Scientist: An aspartate sits at the heart of this site, hydrogen-bonded to the binder's backbone beside a hydrophobic patch. It belongs to a SUF system NifU family Fe-S cluster assembly protein from Verrucomicrobiota.

The target sequence is: MDDLSDLYQEIILAHNKRPRNSEPLDPCTCSADGSNPLCGDKLTVYVRKSDNTLDEVACETDGCAISRASGSIMTTMVSGKEIKEVQTLIDETKTLLTGDDEPEVDLVEQGDMAALIGVRKFPARIKCATLAWHALEAAINGDDSTTTE

The starting minibinder, 74 residues long, is: GREEKKEEMKRIARRYKEKGPDFMKDYFDRILELIEEGSEEAYEEIEEILKKMKERGAILMSRLLKKILEEVLQ

The two are predicted to dock like this:
């Protein structure tokens, strides 16, 4: 596992080349815009939900490679899950990406988001990596938008 | 050994089925059946499933399971 950094770069590149769930949902149940004015990142998270489940989640991005990869990965992790479970994932992911201590990464639970853990070394990149997750949270809470600033 | 790696694959598959992306649940059900079967043909089918996981956006897990599978086949 000592050469995980090469694998992590490959994962980021793959999600940038073919972003998953990257087109708007129409119709959707709720949506929220996210912006990071410091990097110029903009994205929109679209949610189609029923009862307490996120049936489909899409994230359309216009921004850096980190925000695009984070949006793609987020949609794969949360689609089909119950909202309570998604709220837990949001909190765990924010903690993973923003923690000061060396995290214990559970590769099964974190999946491809583990590839973005290196953003912790670069404070400006943390905002790129978390933007899609903040926008997802905003959409679920009924807010129209969120901003890193 | 080989039996330890097979049990490791089963444990990972069960956890990922429970905790991972929902679209993967049927894939992991099949992987668990194929590990129990244990033939060369079953392991070839597991490799095809791992390729599909990667294509659907579960790249890290696909690569980790492939590495463990290669150790089983040694």
């Amino acid at each position: 596992m000592d050469d995980l950094s090469d694998l992590y770069q490959e994962i980021i590149l793959a999600h940038n080349k073919r972003p998953r769930n990257s087109e708007p949902l129409d119709p959707c149940t709720c949506s929220a815009d996210g912006s990071n004015p410091l990097c110029g990142d903009k994205l929109t998270v679209y949610v189609r939900k029923s009862d307490n489940t996120l049936d489909e989640v899409a994230c359309e991005t216009d921004g850096c490679a980190i925000s695009r990869a984070s949006g793609s990965i987020m949609t794969t992790m949360v689609s089909g899950k119950e909202i309570k479970e998604v709220q837990t994932l949001i909190d765990e992911t924010k903690t993973l990406l923003t923690g000061d201590d060396e995290p214990e990464v559970d590769l099964v639970e974190q999946g491809d988001m583990a590839a973005l853990i290196g953003v912790r070394k670069f404070p400006a990149r943390i905002k790129c990596a978390t933007l899609a997750w903040h926008a997802l949270e905003a959409a679920i809470n009924g807010d129209d938008s969120t901003t890193t600033e | 050994g080989r039996e330890e790696k097979k049990e490791e694959m089963k444990r990972i598959a069960r956890r990922y089925k429970e905790k991972g992306p929902d679209f993967m649940k049927d894939y992991f059900d099949r992987i668990l059946e194929l590990i129990e079967e244990g033939s060369e043909e079953a392991y070839e089918e597991i490799e095809e499933i791992l390729k599909k996981m990667k294509e659907r956006g579960a790249i890290l897990m696909s690569r980790l399971l492939k590495k463990i599978l290669e150790e089983v086949l040694q």

Colleague: That is target Asp112, and the patch includes Leu7, Ile11, Leu107 and Val108. However plausible they seem, all the structures and binding effects here are computed rather than measured. Each design is built on the best so far, the reference, and ranked against it.

Scientist: Binder Asp22, in helix 2, touches target Gly80 and forms a salt bridge with Lys81. What does Asp22→His do?

Colleague: Predicted affinity increases, and this design becomes the reference. Histidine stays against Gly80 but gives up the salt bridge. That charge pair appears dispensable, though the contacts don't explain the gain.

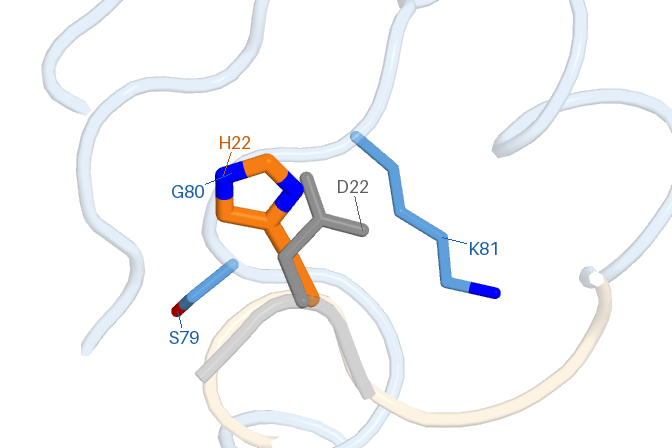
Asp22→His near target Ser79, Gly80 and Lys81, with the old side chain gray, the new one orange and target residues blue. Each close-up shows one of several predicted models, with close polar atoms joined by dashes; only those that persist from model to model count as bonds in the text.

Scientist: What about Arg15→Val with Ile59→Tyr? Binder Arg15, in helix 1, pairs with target Asp106 and Glu109 and touches Val108. Binder Ile59, in helix 4, rests on target Ile11, its backbone bonded to Asp112.

Colleague: Computed binding goes down. Valine keeps only the Val108 contact, and binder Met61 loses its own. Tyrosine retains isoleucine's contacts, spreads over target Ala14, His15 and Asp112, and hydrogen-bonds to Arg20. The lost salt bridges may outweigh these additions, but either substitution could be responsible.

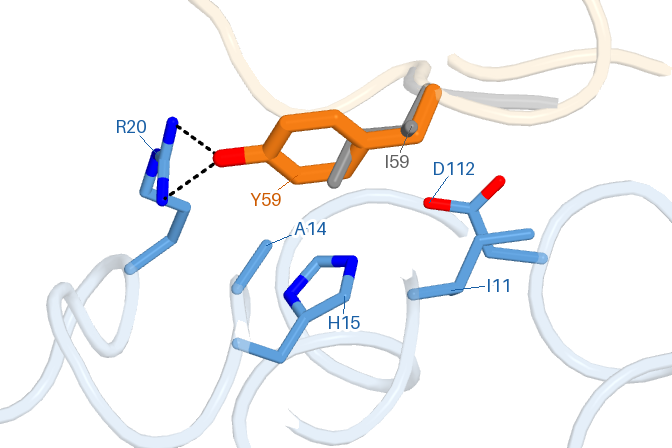
Ile59→Tyr with target Ile11, Ala14, His15, Arg20 and Asp112.

Scientist: Suppose that arginine changes by Arg15→Ile, alongside Leu60→Ile. Binder Leu60 lies against target Ile11, Leu107 and Gly111, with a backbone hydrogen bond to Asp112.

Colleague: That design is expected to be a weaker binder. Ile60 preserves those contacts and also leans on Asp112, while Ile15 touches Val108 without any salt bridges. Losing a positive charge beside acidic residues is again a plausible cost, although the altered branching at 60 may matter too.

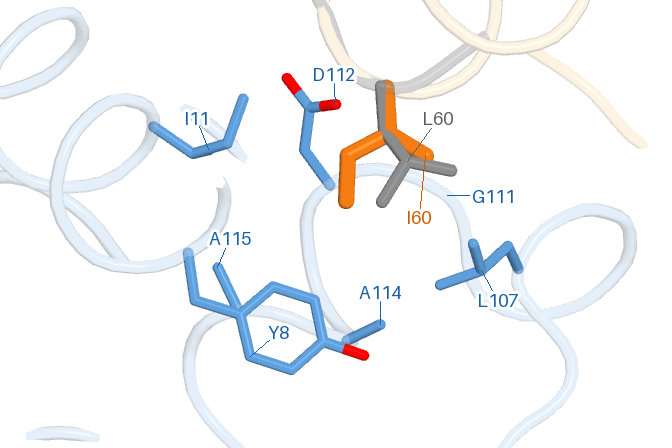
Leu60→Ile among target residues including Ile11, Leu107, Gly111 and Asp112.

Scientist: In the loop after helix 1, the backbone of binder Gly20 hydrogen-bonds to target Lys81. How does Gly20→Asp fare?

Colleague: Predicted affinity decreases sharply. Aspartate only grazes Lys81, and the hydrogen bond disappears. Binder Pro21 also leaves target Thr76, and binder Met61 leaves target Val108. Glycine permits backbone angles that other residues resist, so the loop's shape probably matters more than a potential charge pair.

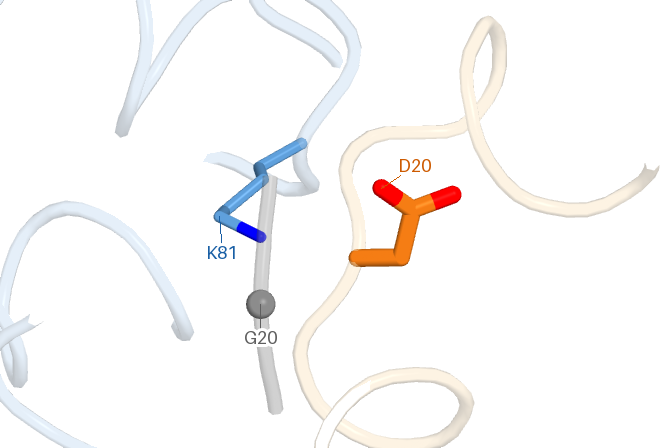
Gly20→Asp beside target Lys81.

Scientist: Binder Ala58, in the loop before helix 4, just brushes target Asp112. What happens with Ala58→His?

Colleague: It is predicted to weaken binding. Histidine reaches target Thr76, but binder Lys19, Pro21 and His22 lose their respective contacts with target Lys81, Thr76 and Gly80. The larger side chain may push that stretch of the binder away.

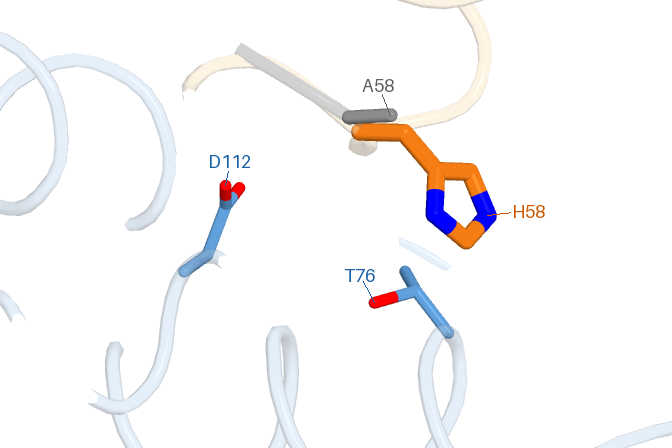
Ala58→His with target Thr76 and Asp112.

Scientist: And Ile12→Tyr with Ile59→Ala? Binder Ile12, in helix 1, hardly reaches target Val108, while Ile59 has its contacts with target Ile11 and Asp112.

Colleague: Computed binding goes down a long way. Tyrosine settles against Val108, and alanine keeps both contacts. Binder Leu60 gains target Tyr8, while binder Arg15 loses its bridge to Glu109. Alanine probably buries less hydrophobic surface, but its effect can't be separated from the tyrosine's.

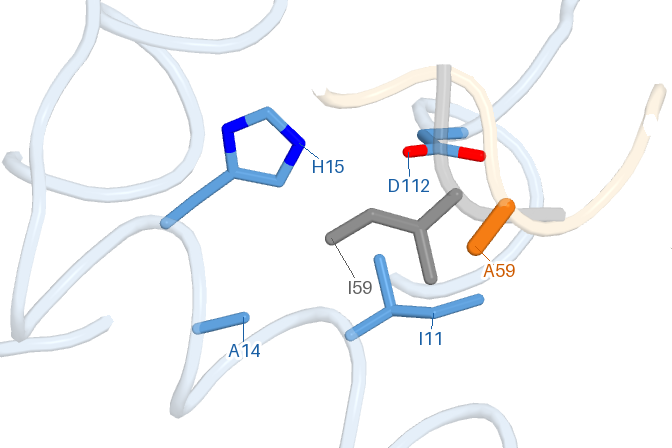
Ile59→Ala with target Ile11, Ala14, His15 and Asp112.

Scientist: What does Ile12→Phe do alone, at that same marginal contact with target Val108?

Colleague: Predicted affinity is about the same, so the reference stands. The ring meets Val108, and binder Arg15 again loses target Glu109. An aromatic ring seems tolerable here, which suggests that the previous design suffers from Ala59 or from tyrosine's hydroxyl.

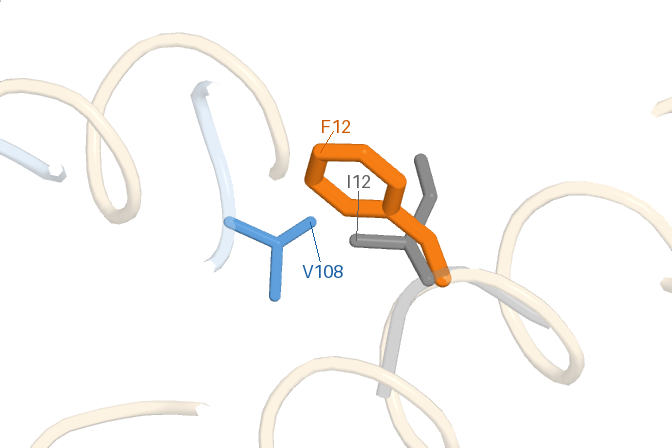
Ile12→Phe beside target Val108.

Scientist: Consider Phe23→Leu with Ile59→Arg. Binder Phe23, in helix 2, only skims target Thr76 in the reference, and Ile59 sits on target Ile11.

Colleague: This is expected to be a much weaker binder. The prediction can't place it reliably on the target, so there are no new contacts to interpret. Phenylalanine might support the binder's fold, or arginine might suit the hydrophobic patch poorly. This pair alone can't tell us which.

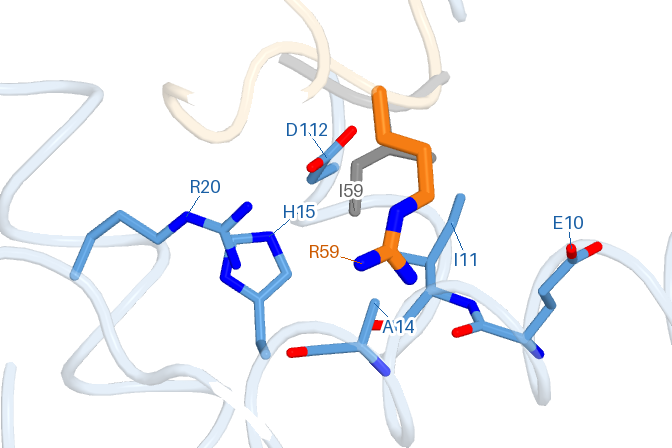
Ile59→Arg, laid onto the reference's pose, near target Glu10, Ile11, Ala14, His15, Arg20 and Asp112.

Scientist: Binder Tyr16, in helix 1, lies against target Val108. Does removing its hydroxyl with Tyr16→Phe matter?

Colleague: Computed binding is essentially unchanged. Phenylalanine still covers Val108. Binder Lys54 gains a salt bridge to target Glu10, and binder Met61 loses Val108. The hydroxyl apparently contributes little.

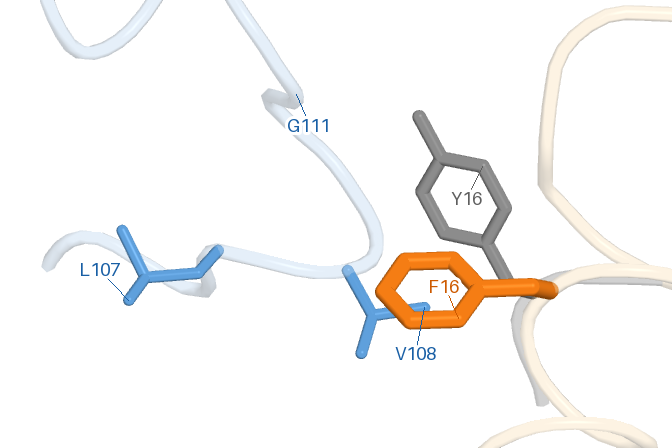
Tyr16→Phe with target Leu107, Val108 and Gly111.

Scientist: How about Lys19→Ser? Binder Lys19, at the end of helix 1, lies along target Glu109 in a salt bridge, and its backbone bonds to target Lys81.

Colleague: Predicted affinity holds steady. Serine keeps the backbone bond and hydrogen-bonds to Glu109, so a small polar group may be an adequate replacement for the charge.

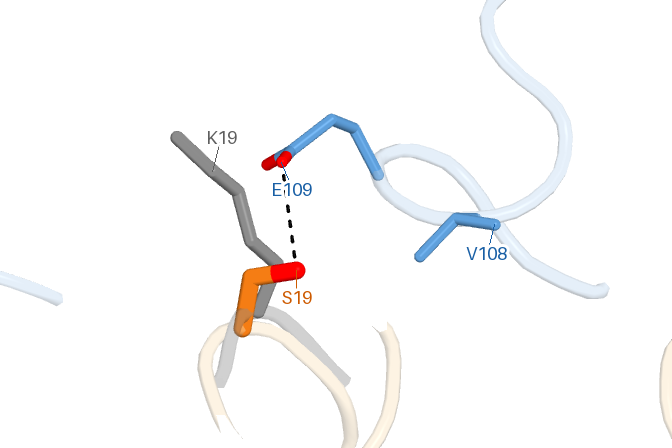
Lys19→Ser near target Val108 and Glu109.

Scientist: In helix 3, binder Lys54 hydrogen-bonds through its backbone to target Arg20. What comes of Lys54→Arg?

Colleague: The design is expected to bind about as well as the reference. The same bond remains, as makes sense for a contact that doesn't use the side chain.

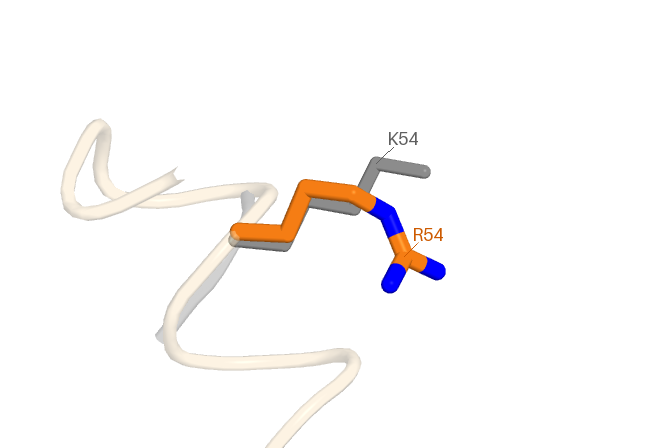
Lys54→Arg, with no target residue close enough to be drawn.

Scientist: Nearby, binder Arg56 makes only glancing contact with target Arg20 and Thr76. And Arg56→Lys?

Colleague: There is no real change in computed binding. Lysine is just as peripheral. Binder Phe23 takes over from Pro21 against target Thr76, and binder Arg15 and Lys19 each lose a contact with target Glu109. Either positive residue seems acceptable.

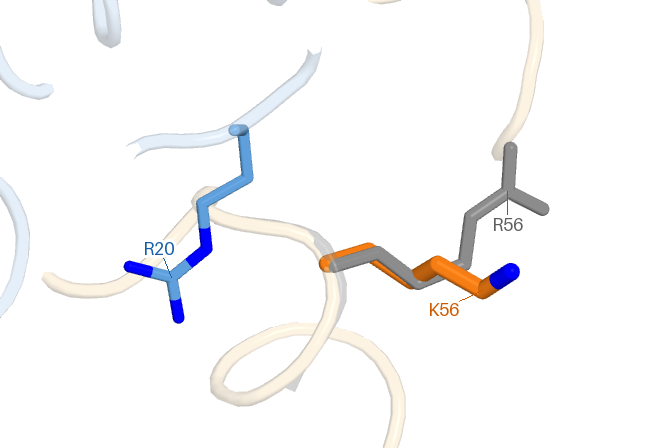
Arg56→Lys beside target Arg20.

Scientist: The reference still differs from the start only by His22. What if binder Tyr16, on target Val108, changes by Tyr16→Ile?

Colleague: That substitution is predicted to strengthen binding, and it joins His22 in the reference. Isoleucine keeps the Val108 contact. Binder Arg15 loses its bridge to target Glu109, Lys19 no longer lies along that residue, and Pro21 leaves target Thr76. A compact aliphatic group may fit against valine better than a broad ring, though the contacts alone don't show why.

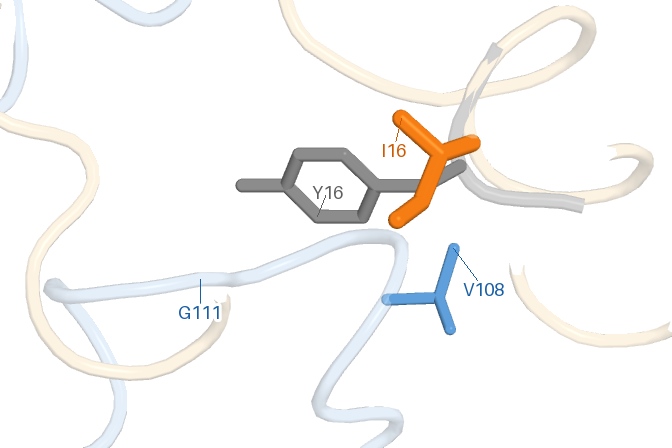
Tyr16→Ile with target Val108 and Gly111.

Scientist: Binder Gly57, in the loop after helix 3, lightly touches target His15, Arg20, Thr76 and Asp112. What does Gly57→Asn give?

Colleague: A large decrease in predicted affinity. Asparagine hydrogen-bonds to the backbone of target Ala14 and Arg18, presses on Ala14, His15 and Arg20, and bonds through its own backbone to His15. Binder Lys19 also gains a bridge to target Glu109. However, binder Gly20 and Lys54 lose their backbone bonds to target Lys81 and Arg20. Accommodating a side chain probably strains the loop or shifts the binder, at a cost the added contacts can't repay.

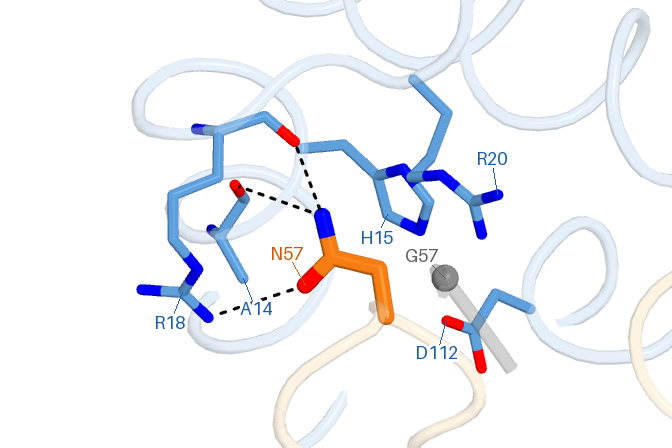
Gly57→Asn among target Ala14, His15, Arg18, Arg20 and Asp112.

Scientist: Binder Arg63, in helix 4, rests on target Leu7 and pairs with Glu10. What about Arg63→Tyr?

Colleague: Computed binding stays level, and the reference keeps arginine. Tyrosine holds on to Leu7 without the salt bridge, so covering the leucine may be what counts here.

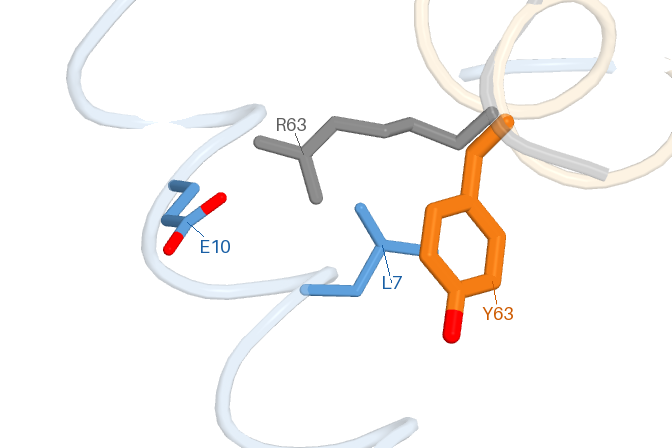
Arg63→Tyr with target Leu7 and Glu10.

Scientist: Take Ile16→Leu with Phe28→Leu. Binder Ile16 touches target Val108, while Phe28, in helix 2, has no consistent contact with the target.

Colleague: Computed binding goes up, and both substitutions enter the reference. Leu16 stays on Val108, and Leu28 remains off the interface. Binder Met61 gains target Leu107, while binder Lys54 loses its backbone bond to target Arg20. The gain could come from a better fit at 16, repacking within the binder around 28, or both.

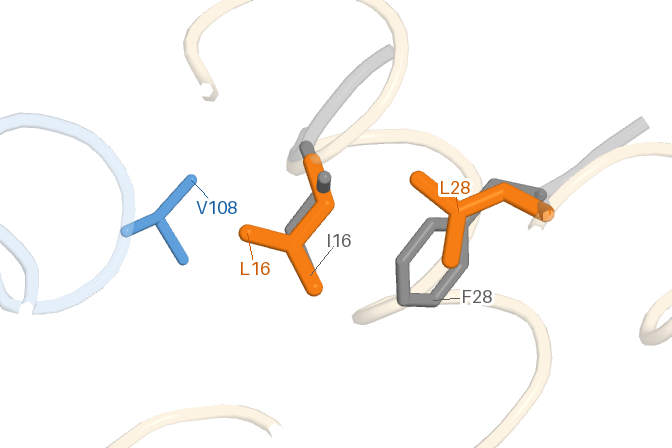
Ile16→Leu and Phe28→Leu, shown with target Val108.

Scientist: In this reference, binder Arg63 still contacts target Leu7 and Glu10. How does Arg63→Tyr behave here?

Colleague: Once more, predicted affinity hardly moves, and arginine stays. Tyrosine again keeps Leu7 and drops Glu10, supporting the idea that this salt bridge is replaceable.

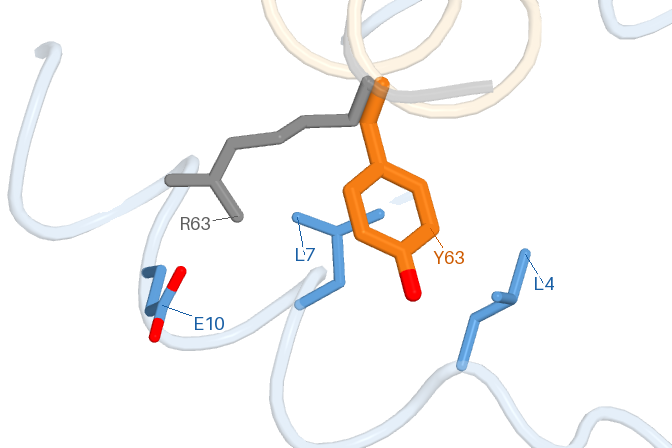
Arg63→Tyr near target Leu4, Leu7 and Glu10.

Scientist: What about Leu16→Tyr, which restores the starting residue where binder Leu16 meets target Val108?

Colleague: The design is expected to be a weaker binder. Tyrosine still touches Val108. Binder Arg15 regains its bridge to target Glu109, and Lys54 bonds to target Glu10 and Arg20. But binder Leu60 loses target Leu7, and Met61 loses target Leu107. The ring may disturb hydrophobic packing that is worth more than those polar contacts. This favors leucine over tyrosine without settling leucine against isoleucine.

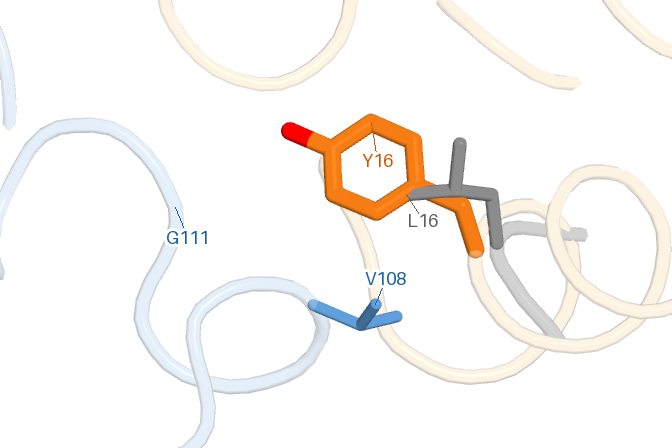
Leu16→Tyr with target Val108 and Gly111.

Scientist: And Ile59→Arg together with Arg63→Tyr? Binder Ile59 contacts target Ile11 and Asp112, and Arg63 contacts target Leu7 and Glu10.

Colleague: Predicted affinity is much the same, so neither is carried forward. Arg59 lies against target Ile11, Ala14 and Asp112 and keeps the backbone bond, while Tyr63 stays on Leu7. Binder Leu60 gains target Tyr8, and Glu55 loses its backbone bond to target Arg20. Arginine's hydrocarbon stem can probably stand in for isoleucine. That casts suspicion on Phe23→Leu in the earlier pairing, although the surrounding sequence differs.

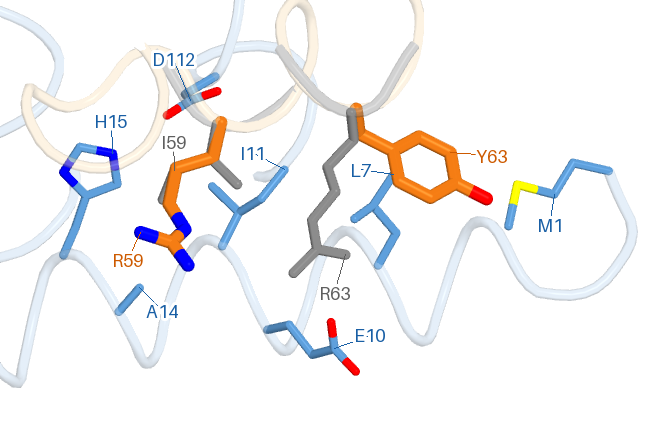
Ile59→Arg and Arg63→Tyr among target residues including Leu7, Glu10, Ile11, Ala14 and Asp112.

Scientist: Which design ranks best overall?

Colleague: The one carrying Asp22→His, Tyr16→Leu and Phe28→Leu. It is expected to be a much stronger binder than the start, and its interface is predicted with confidence.

Its sequence is: GREEKKEEMKRIARRLKEKGPHFMKDYLDRILELIEEGSEEAYEEIEEILKKMKERGAILMSRLLKKILEEVLQ

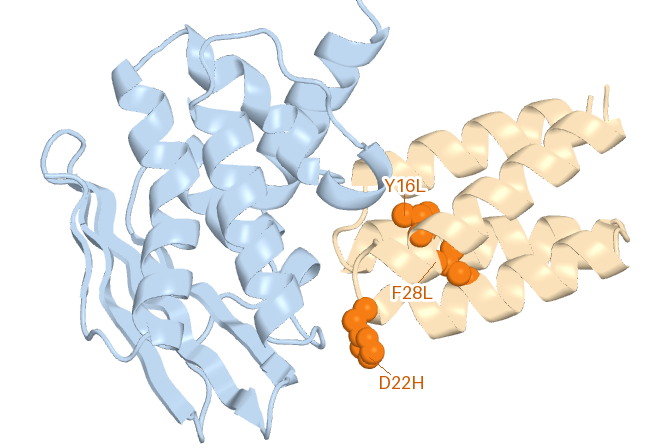
The whole final complex, with the target pale blue, the binder pale orange and side chains that differ from the start as orange spheres.

Scientist: So what does this target want from a binder?

Colleague: The predictions favor a hydrophobic center. Binder Ile59, Leu60 and Met61 together cover target Leu7, Ile11, Leu107 and Val108, while the backbone at 59 and 60 bonds to target Asp112. Against target Val108, binder position 16 does better with leucine or isoleucine than with tyrosine, and phenylalanine offers no gain. Histidine is preferred to aspartate at binder position 22, beside target Gly80. Leu28 comes with the best design, but its own contribution is unknown.

Around that center, binder Arg15 looks worth keeping opposite target Asp106, though the evidence comes from paired substitutions. Other charged binder positions are more forgiving, accepting serine at 19, arginine at 54, lysine at 56 and tyrosine at 63.

The predictions argue against aspartate at binder Gly20, asparagine at Gly57 and histidine at Ala58, and less directly against shrinking Ile59 or replacing Phe23. They favor keeping those loop residues small, even where a larger side chain would touch more of the target.